User: The target is a DUF1476 domain-containing protein from Alphaproteobacteria.

Target sequence: MKHATASSTAPASGIDADPRDNVIAYRNMLAGLWASRLMQIPDDAIQSYVAAVHQADLGEPRCDGVVEKLFGDLNRCGVSISREEVRRKLCEFHSRAIMQTRETD

Starting nanobody, numbered sequentially like the target: QVQLVESGGGLVQAGGSLRLSCGASGTISSFISMGWYRQASGKQRELVASIHVLGIINYADSVKGRFTISRDNAKNTVYLQMNSLKPEDTAVYYCKASRFRGGETYDYWGQGTQVTVSS

Model: Every structure and effect on binding described here comes from calculation rather than experiment.

User: What do Val53Pro and Asn58Ile do to the nanobody?

Model: Predicted affinity falls. Both sit in CDR2, where Val53 rests against the target's Cys77 and Asn58 has no lasting contact. The variant cannot be placed reliably, so the cause is unclear, though proline may restrict the loop's shape.

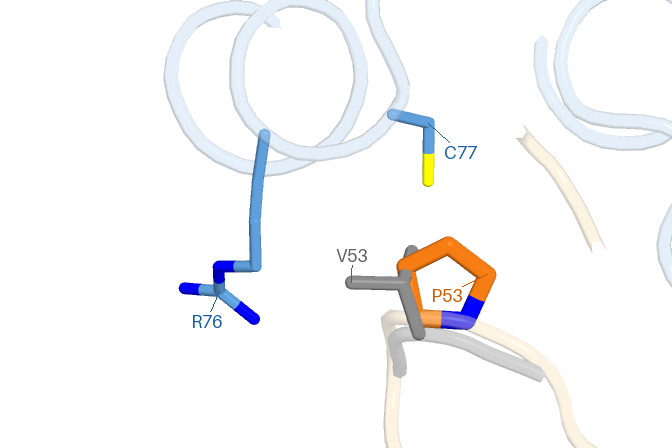
Val53Pro near the target's Arg76 and Cys77, with the old side chain gray, the new one orange and target residues blue. Only one of the repeated predictions is pictured each time, with dashes for its possible hydrogen bonds; only those that persist from model to model count as bonds in the text.

User: What about Val53Leu alone?

Model: It is strongly disfavored by the calculation, and no dependable binding mode emerges. Leucine is hydrophobic too, but branches farther from the backbone, so the spot beside the target's Cys77 may be sensitive to shape.

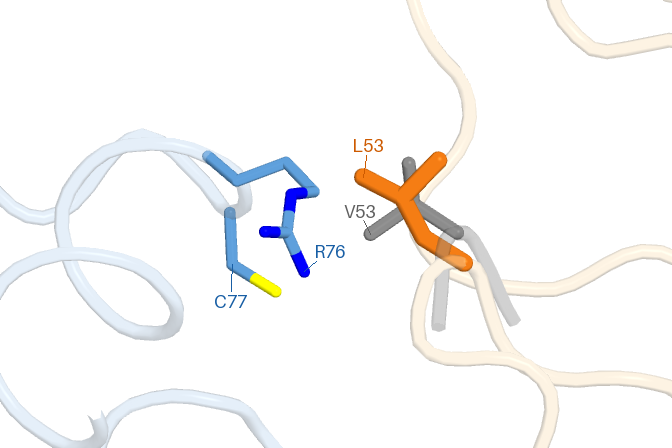
Val53Leu beside the target's Arg76 and Cys77.

User: How do Leu54Trp and Phe100Val fare?

Model: This is expected to be a much weaker binder. Leu54 in CDR2 nestles among the target's Met39, Asp73, Arg76 and Cys77, while Phe100 in CDR3 covers its Gly78 and Val79. Tryptophan could crowd one patch and valine underfill the other, but the new pose is too uncertain to tell.

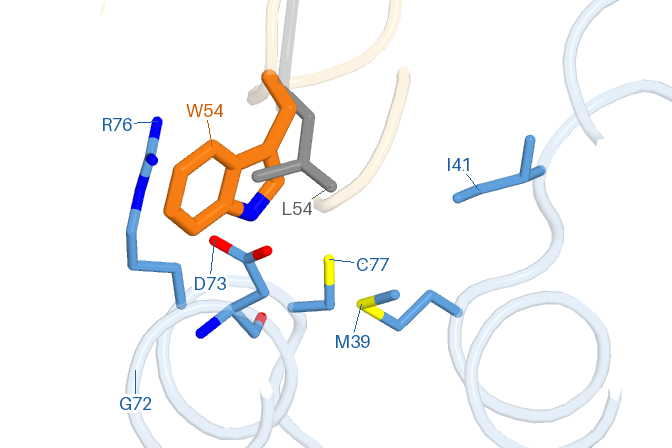
Leu54Trp, overlaid on the earlier pose, near the target's Met39, Asp73, Arg76 and Cys77.

User: And Leu54Lys with Ile56Leu?

Model: Predicted affinity drops sharply, with no trustworthy pose. Lysine brings a charge to where leucine meets the target's Met39 and Cys77, which may be costly. The other edit reshapes a CDR2 side chain lying against the target's Ile41 and Ala45, and could also contribute.

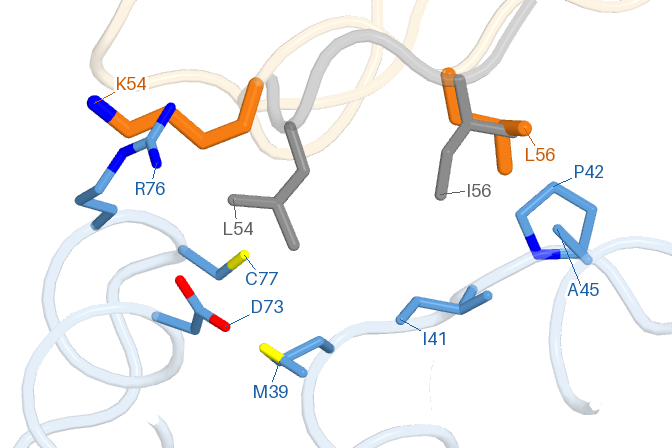
Leu54Lys and Ile56Leu, overlaid on the earlier pose, near the target's Met39, Ile41, Ala45 and Asp73.

User: What happens with His52Val?

Model: It is predicted to be very harmful. His52 in CDR2 hydrogen-bonds to the backbone of the target's Met39, which a valine side chain cannot do. The variant finds no clear placement, suggesting that this bond helps anchor the loop.

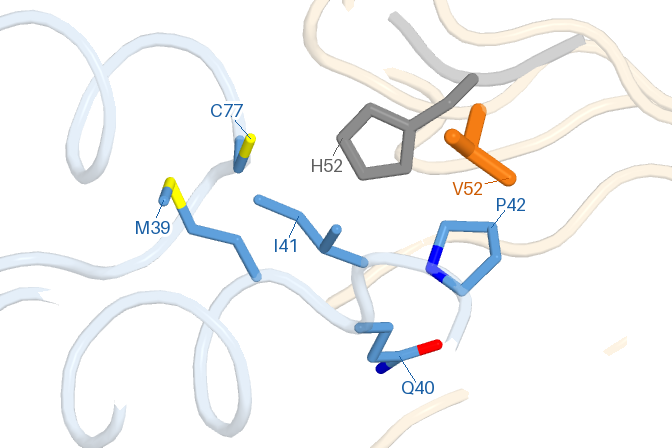
His52Val, overlaid on the earlier pose, near the target's Met39, Gln40 and Ile41.

User: How about Ile32Leu with Val53Ile?

Model: The pair is favored by the calculation and enters the working design. Ile53 keeps the contact with the target's Cys77 and adds a backbone hydrogen bond to its Arg76. Isoleucine retains valine's branch next to the backbone, which may suit this spot. In CDR1, Leu32 holds the target's Gln40 and Cys77 but lets go of Met39, and the binder's Leu54 loses the target's Arg76. Neither edit can be credited separately.

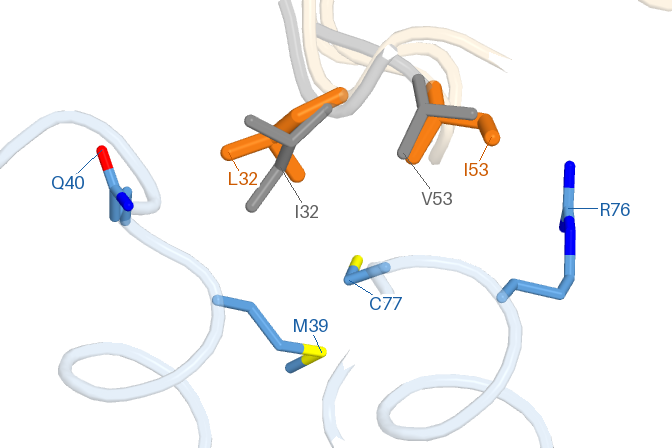
Ile32Leu and Val53Ile with the target's Met39, Gln40, Arg76 and Cys77.

User: On that background, what do Leu54Lys and Phe100Tyr give?

Model: A much weaker binder is expected, and its position is unresolved. Lysine again replaces leucine against the target's Met39, Asp73 and Cys77, while tyrosine adds a hydroxyl to the ring over its Gly78 and Val79. Either added polar group might be unwelcome.

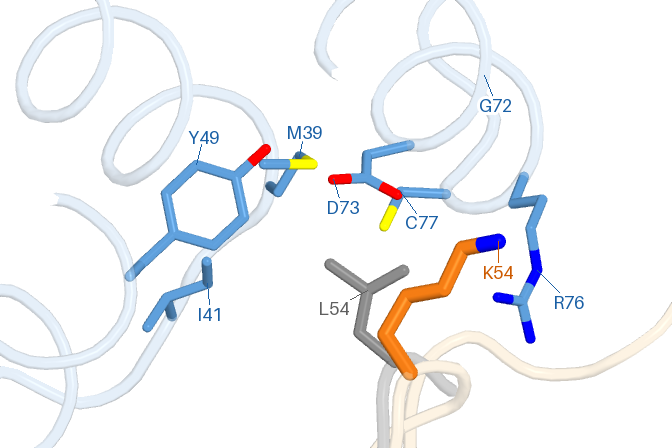
Leu54Lys, overlaid on the earlier pose, near the target's Met39, Asp73 and Cys77.

User: What about Leu32Arg and Phe100Lys?

Model: Together they are predicted to be highly deleterious. Leu32 lies against the target's Gln40 and Cys77, and Phe100 against its Gly78 and Val79. No reliable pose supplies new contacts, but two positive charges probably suit this uncharged surface poorly.

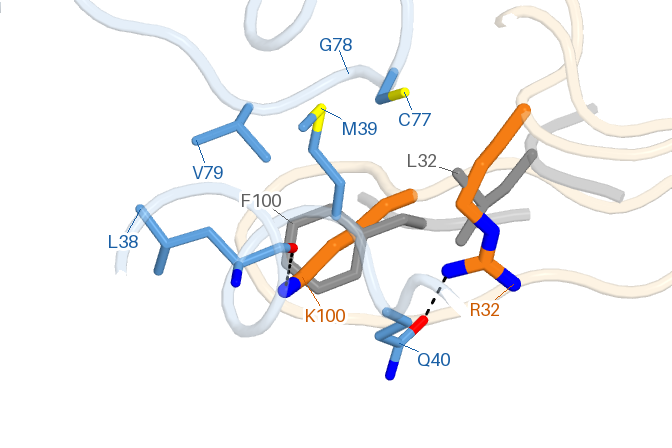
Leu32Arg and Phe100Lys near the target's Gln40, Cys77, Gly78 and Val79.

User: And Ile53Pro with Leu54Ile?

Model: Predicted affinity falls steeply, and the binding mode becomes uncertain. Proline may distort the backbone that bonds to the target's Arg76, while isoleucine changes the shape presented to its Met39, Asp73 and Cys77.

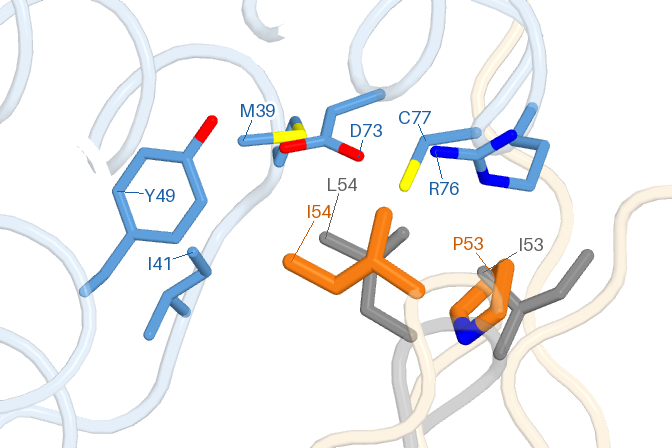
Ile53Pro and Leu54Ile near the target's Met39, Asp73, Arg76 and Cys77.

User: What does Leu54Val do by itself?

Model: The calculation strongly disfavors it and yields no convincing pose. Valine is shorter and may be unable to span the target's Met39, Asp73 and Cys77 as leucine does. Hydrophobicity alone seems insufficient here.

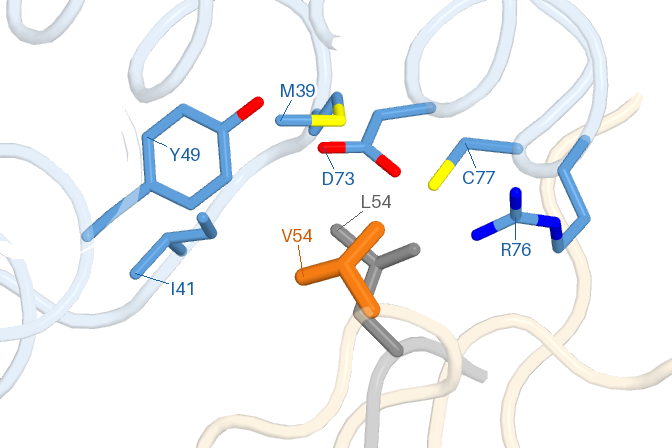
Leu54Val near the target's Met39, Asp73 and Cys77.

User: How does Asn58Thr fare?

Model: It is predicted to be helpful, and the working design takes it on. Asn58 only grazes the target's Asp44, and Thr58 brushes both that residue and Pro42. Such faint contacts do not explain the gain.

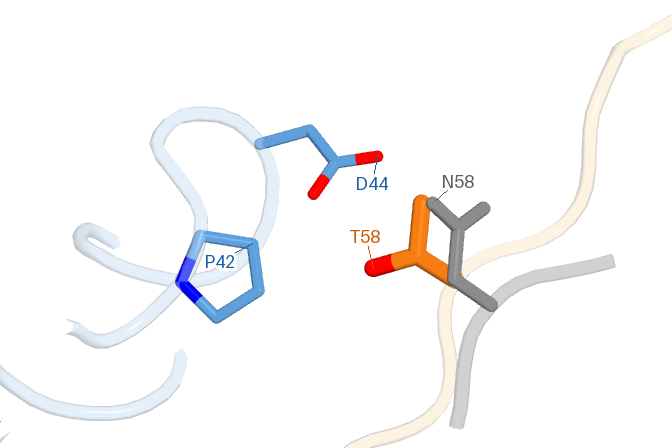
Asn58Thr beside the target's Pro42 and Asp44.

User: What about Phe100Tyr with Thr105Arg, both in CDR3?

Model: Predicted affinity falls a long way. Tyr100 still covers the target's Gly78 and Val79 and adds a hydrogen bond to its Leu38 backbone. However, Arg105 merely leans on the target's Gln40, where threonine makes a hydrogen bond. That loss may matter, though the edits are not separated.

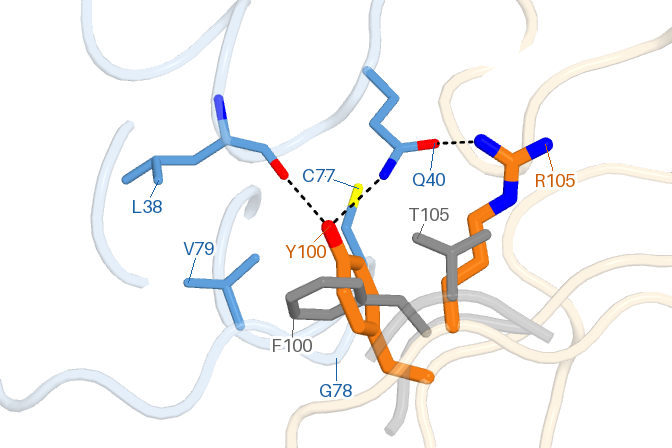
Phe100Tyr and Thr105Arg with the target's Leu38, Gln40, Gly78 and Val79.

User: And Ile56Tyr with Phe100Leu?

Model: This is expected to be a stronger binder, so both edits join the working design. Ile56 contacts the target's Ile41 and Pro42, whereas the larger Tyr56 spans Ile41, Ala45 and Tyr49. Leu100 only skims the target around Gly78 and Val79, where phenylalanine sits firmly. Meanwhile, the binder's Leu32 gains the target's Met39, and its His52 gains the target's Ile41. The ring's reach is a plausible cause, but the smaller Leu100 might also let the binder settle closer.

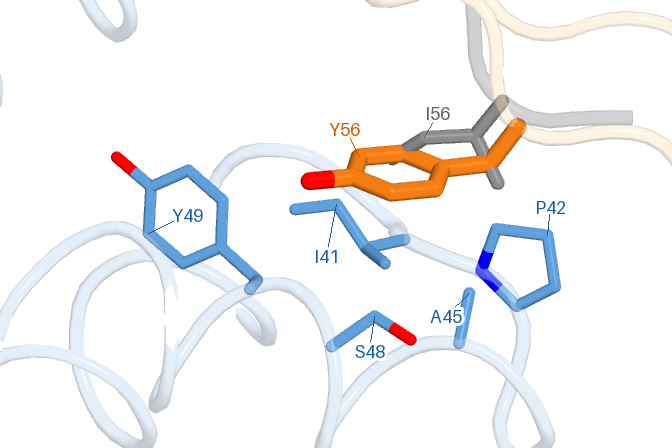
Ile56Tyr with the target's Ile41, Pro42, Ala45 and Tyr49.

User: What happens with Leu54Arg?

Model: It is predicted to be very harmful. By now Leu54 again touches the target's Met39, Asp73, Arg76 and Cys77. Arginine forms a salt bridge with Asp73, but gives up Met39 and sits near the positive Lys69 and Arg76. The binder's Tyr56 also loses the target's Tyr49. Repulsion and lost packing probably outweigh the salt bridge.

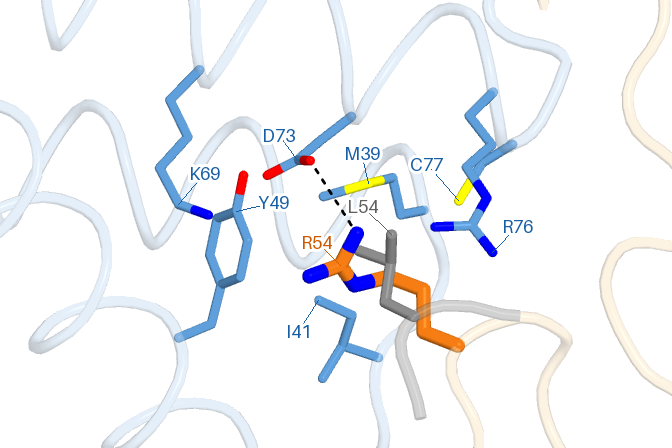
Leu54Arg among the target's Met39, Lys69, Asp73 and Arg76.

User: How about Leu32Ile and Leu54Tyr?

Model: The calculation disfavors them heavily. Ile32 drops the target's Gln40, and Tyr54 bonds to the backbone of its Asp73 but loses Met39. The binder's Ile53 no longer packs against the target's Arg76 and Cys77, and its Tyr56 leaves the target's Tyr49, suggesting that the bulky new ring displaces CDR2.

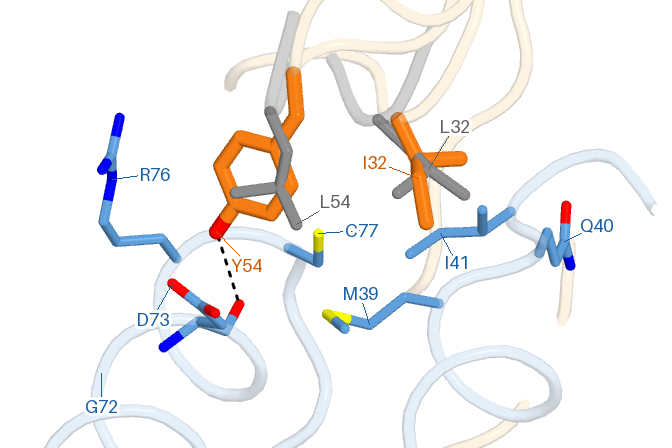
Leu32Ile and Leu54Tyr near the target's Met39, Gln40, Asp73 and Cys77.

User: What do His52Phe and Tyr56Met give?

Model: Predicted affinity is far lower. Met56 keeps tyrosine's partners. Phe52 touches the target's Gln40, Ile41, Pro42 and Cys77, but cannot make histidine's hydrogen bond to Met39. The binder's Leu32 and Ile53 also lose packing. As with valine at 52, the missing bond is a likely cause, though the methionine edit may share the blame.

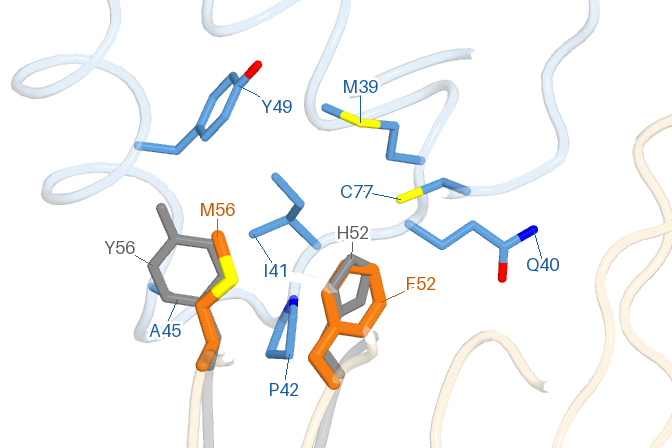
His52Phe and Tyr56Met with the target's Met39, Ile41, Ala45 and Tyr49.

User: And Leu54Tyr with Thr58Ile?

Model: The pair is predicted to be strongly deleterious. Ile58 rests more firmly than threonine on the target's Pro42. Tyr54 again bonds to the target's Asp73 backbone, losing Met39 and here Arg76 too. The binder's Ile53 and Tyr56 shed the same contacts as in the other Leu54Tyr round, which points toward that edit.

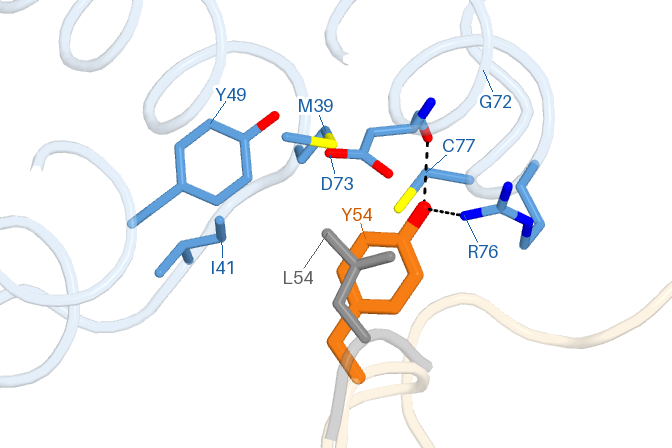
Leu54Tyr near the target's Met39, Asp73, Arg76 and Cys77.

User: What about Tyr56Val with Leu100Tyr?

Model: A weaker binder is expected. Val56 touches the target's Pro42 and Ala45 but misses Ile41 and Tyr49. Tyr100 restores firm contact with the target's Gly78 and Val79, while the binder's Leu32 loses the target's Met39. Filling the CDR3 patch apparently does not offset these losses.

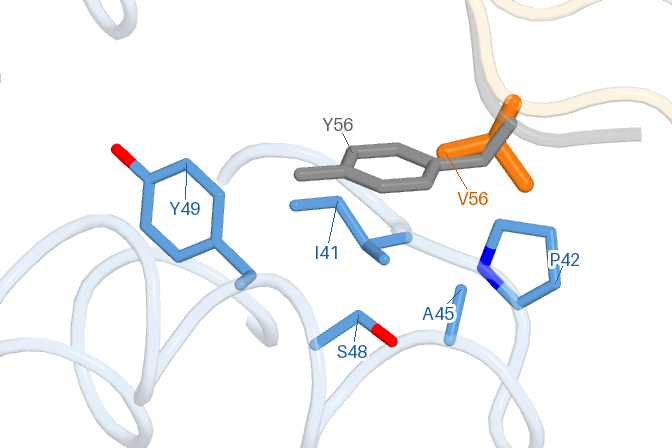
Tyr56Val near the target's Ile41, Pro42, Ala45 and Tyr49.

User: How do Ile53Pro and Tyr56Ile fare?

Model: Predicted affinity falls markedly. Pro53 keeps the target's Cys77 but loses both the hydrogen bond and the packing with Arg76. Ile56 contacts the target's Ile41, Pro42 and Ala45, falling short of Tyr49. The binder's Leu100 gains the target's Val79, seemingly too little to compensate.

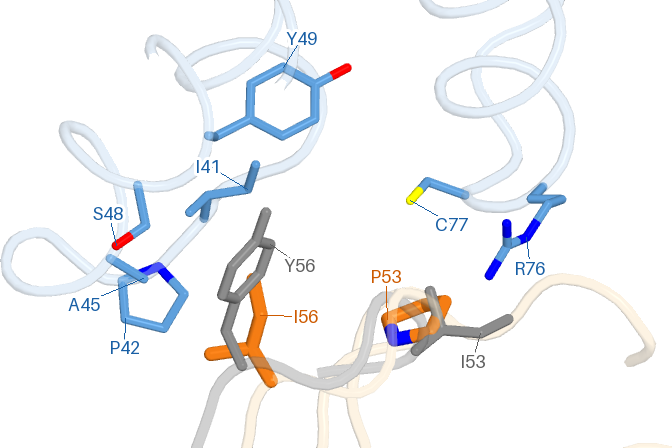
Ile53Pro and Tyr56Ile near the target's Ile41, Tyr49, Arg76 and Cys77.

User: Which design is best overall?

Model: The working design, carrying Ile32Leu, Val53Ile, Ile56Tyr, Asn58Thr and Phe100Leu. It is expected to be a much stronger binder than the start, and its interface is modelled with confidence.

Its sequence is: QVQLVESGGGLVQAGGSLRLSCGASGTISSFLSMGWYRQASGKQRELVASIHILGYITYADSVKGRFTISRDNAKNTVYLQMNSLKPEDTAVYYCKASRLRGGETYDYWGQGTQVTVSS

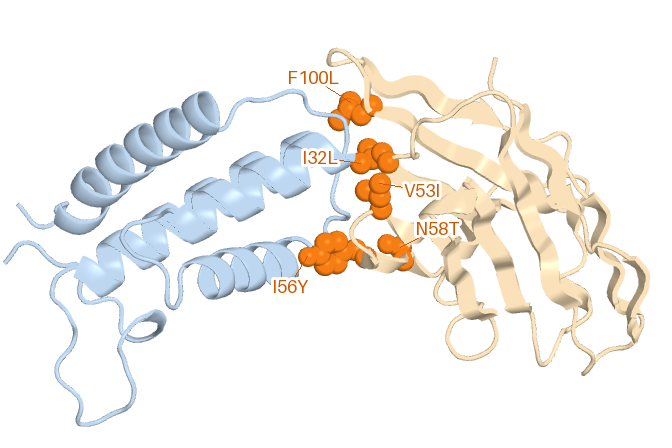
The whole final complex, with the target pale blue, the binder pale orange and side chains that differ from the start as orange spheres.

User: So what does this target want from a binder?

Model: The predictions favor closely fitted hydrophobic side chains around the target's Met39 and Cys77, secured by a few hydrogen bonds, with CDR2 carrying most of the interface. The binder's position 54 calls for leucine, since every variant replacing it fares far worse. Histidine at 52 bonds to the target's Met39 backbone, and isoleucine at 53 meets its Arg76 and Cys77. A long side chain such as tyrosine at 56 reaches the target's Ile41, Ala45 and Tyr49.

Around that core, the favored design has Leu32 against the target's Met39, Gln40 and Cys77, and Thr105 bonded to its Gln40. Threonine is preferred to asparagine at 58, and position 100 need not pack tightly. Support for the choices at 32, 56, 100 and 105, and for isoleucine at 53, comes only from paired edits.

The calculations argue against proline or leucine at 53, purely nonpolar replacements at 52, and smaller, bulkier or positive side chains at 54. Variants adding positive charge at 32, 100 or 105 also fare poorly. A new hydrogen bond or salt bridge is not predicted to pay off when it costs the surrounding fit.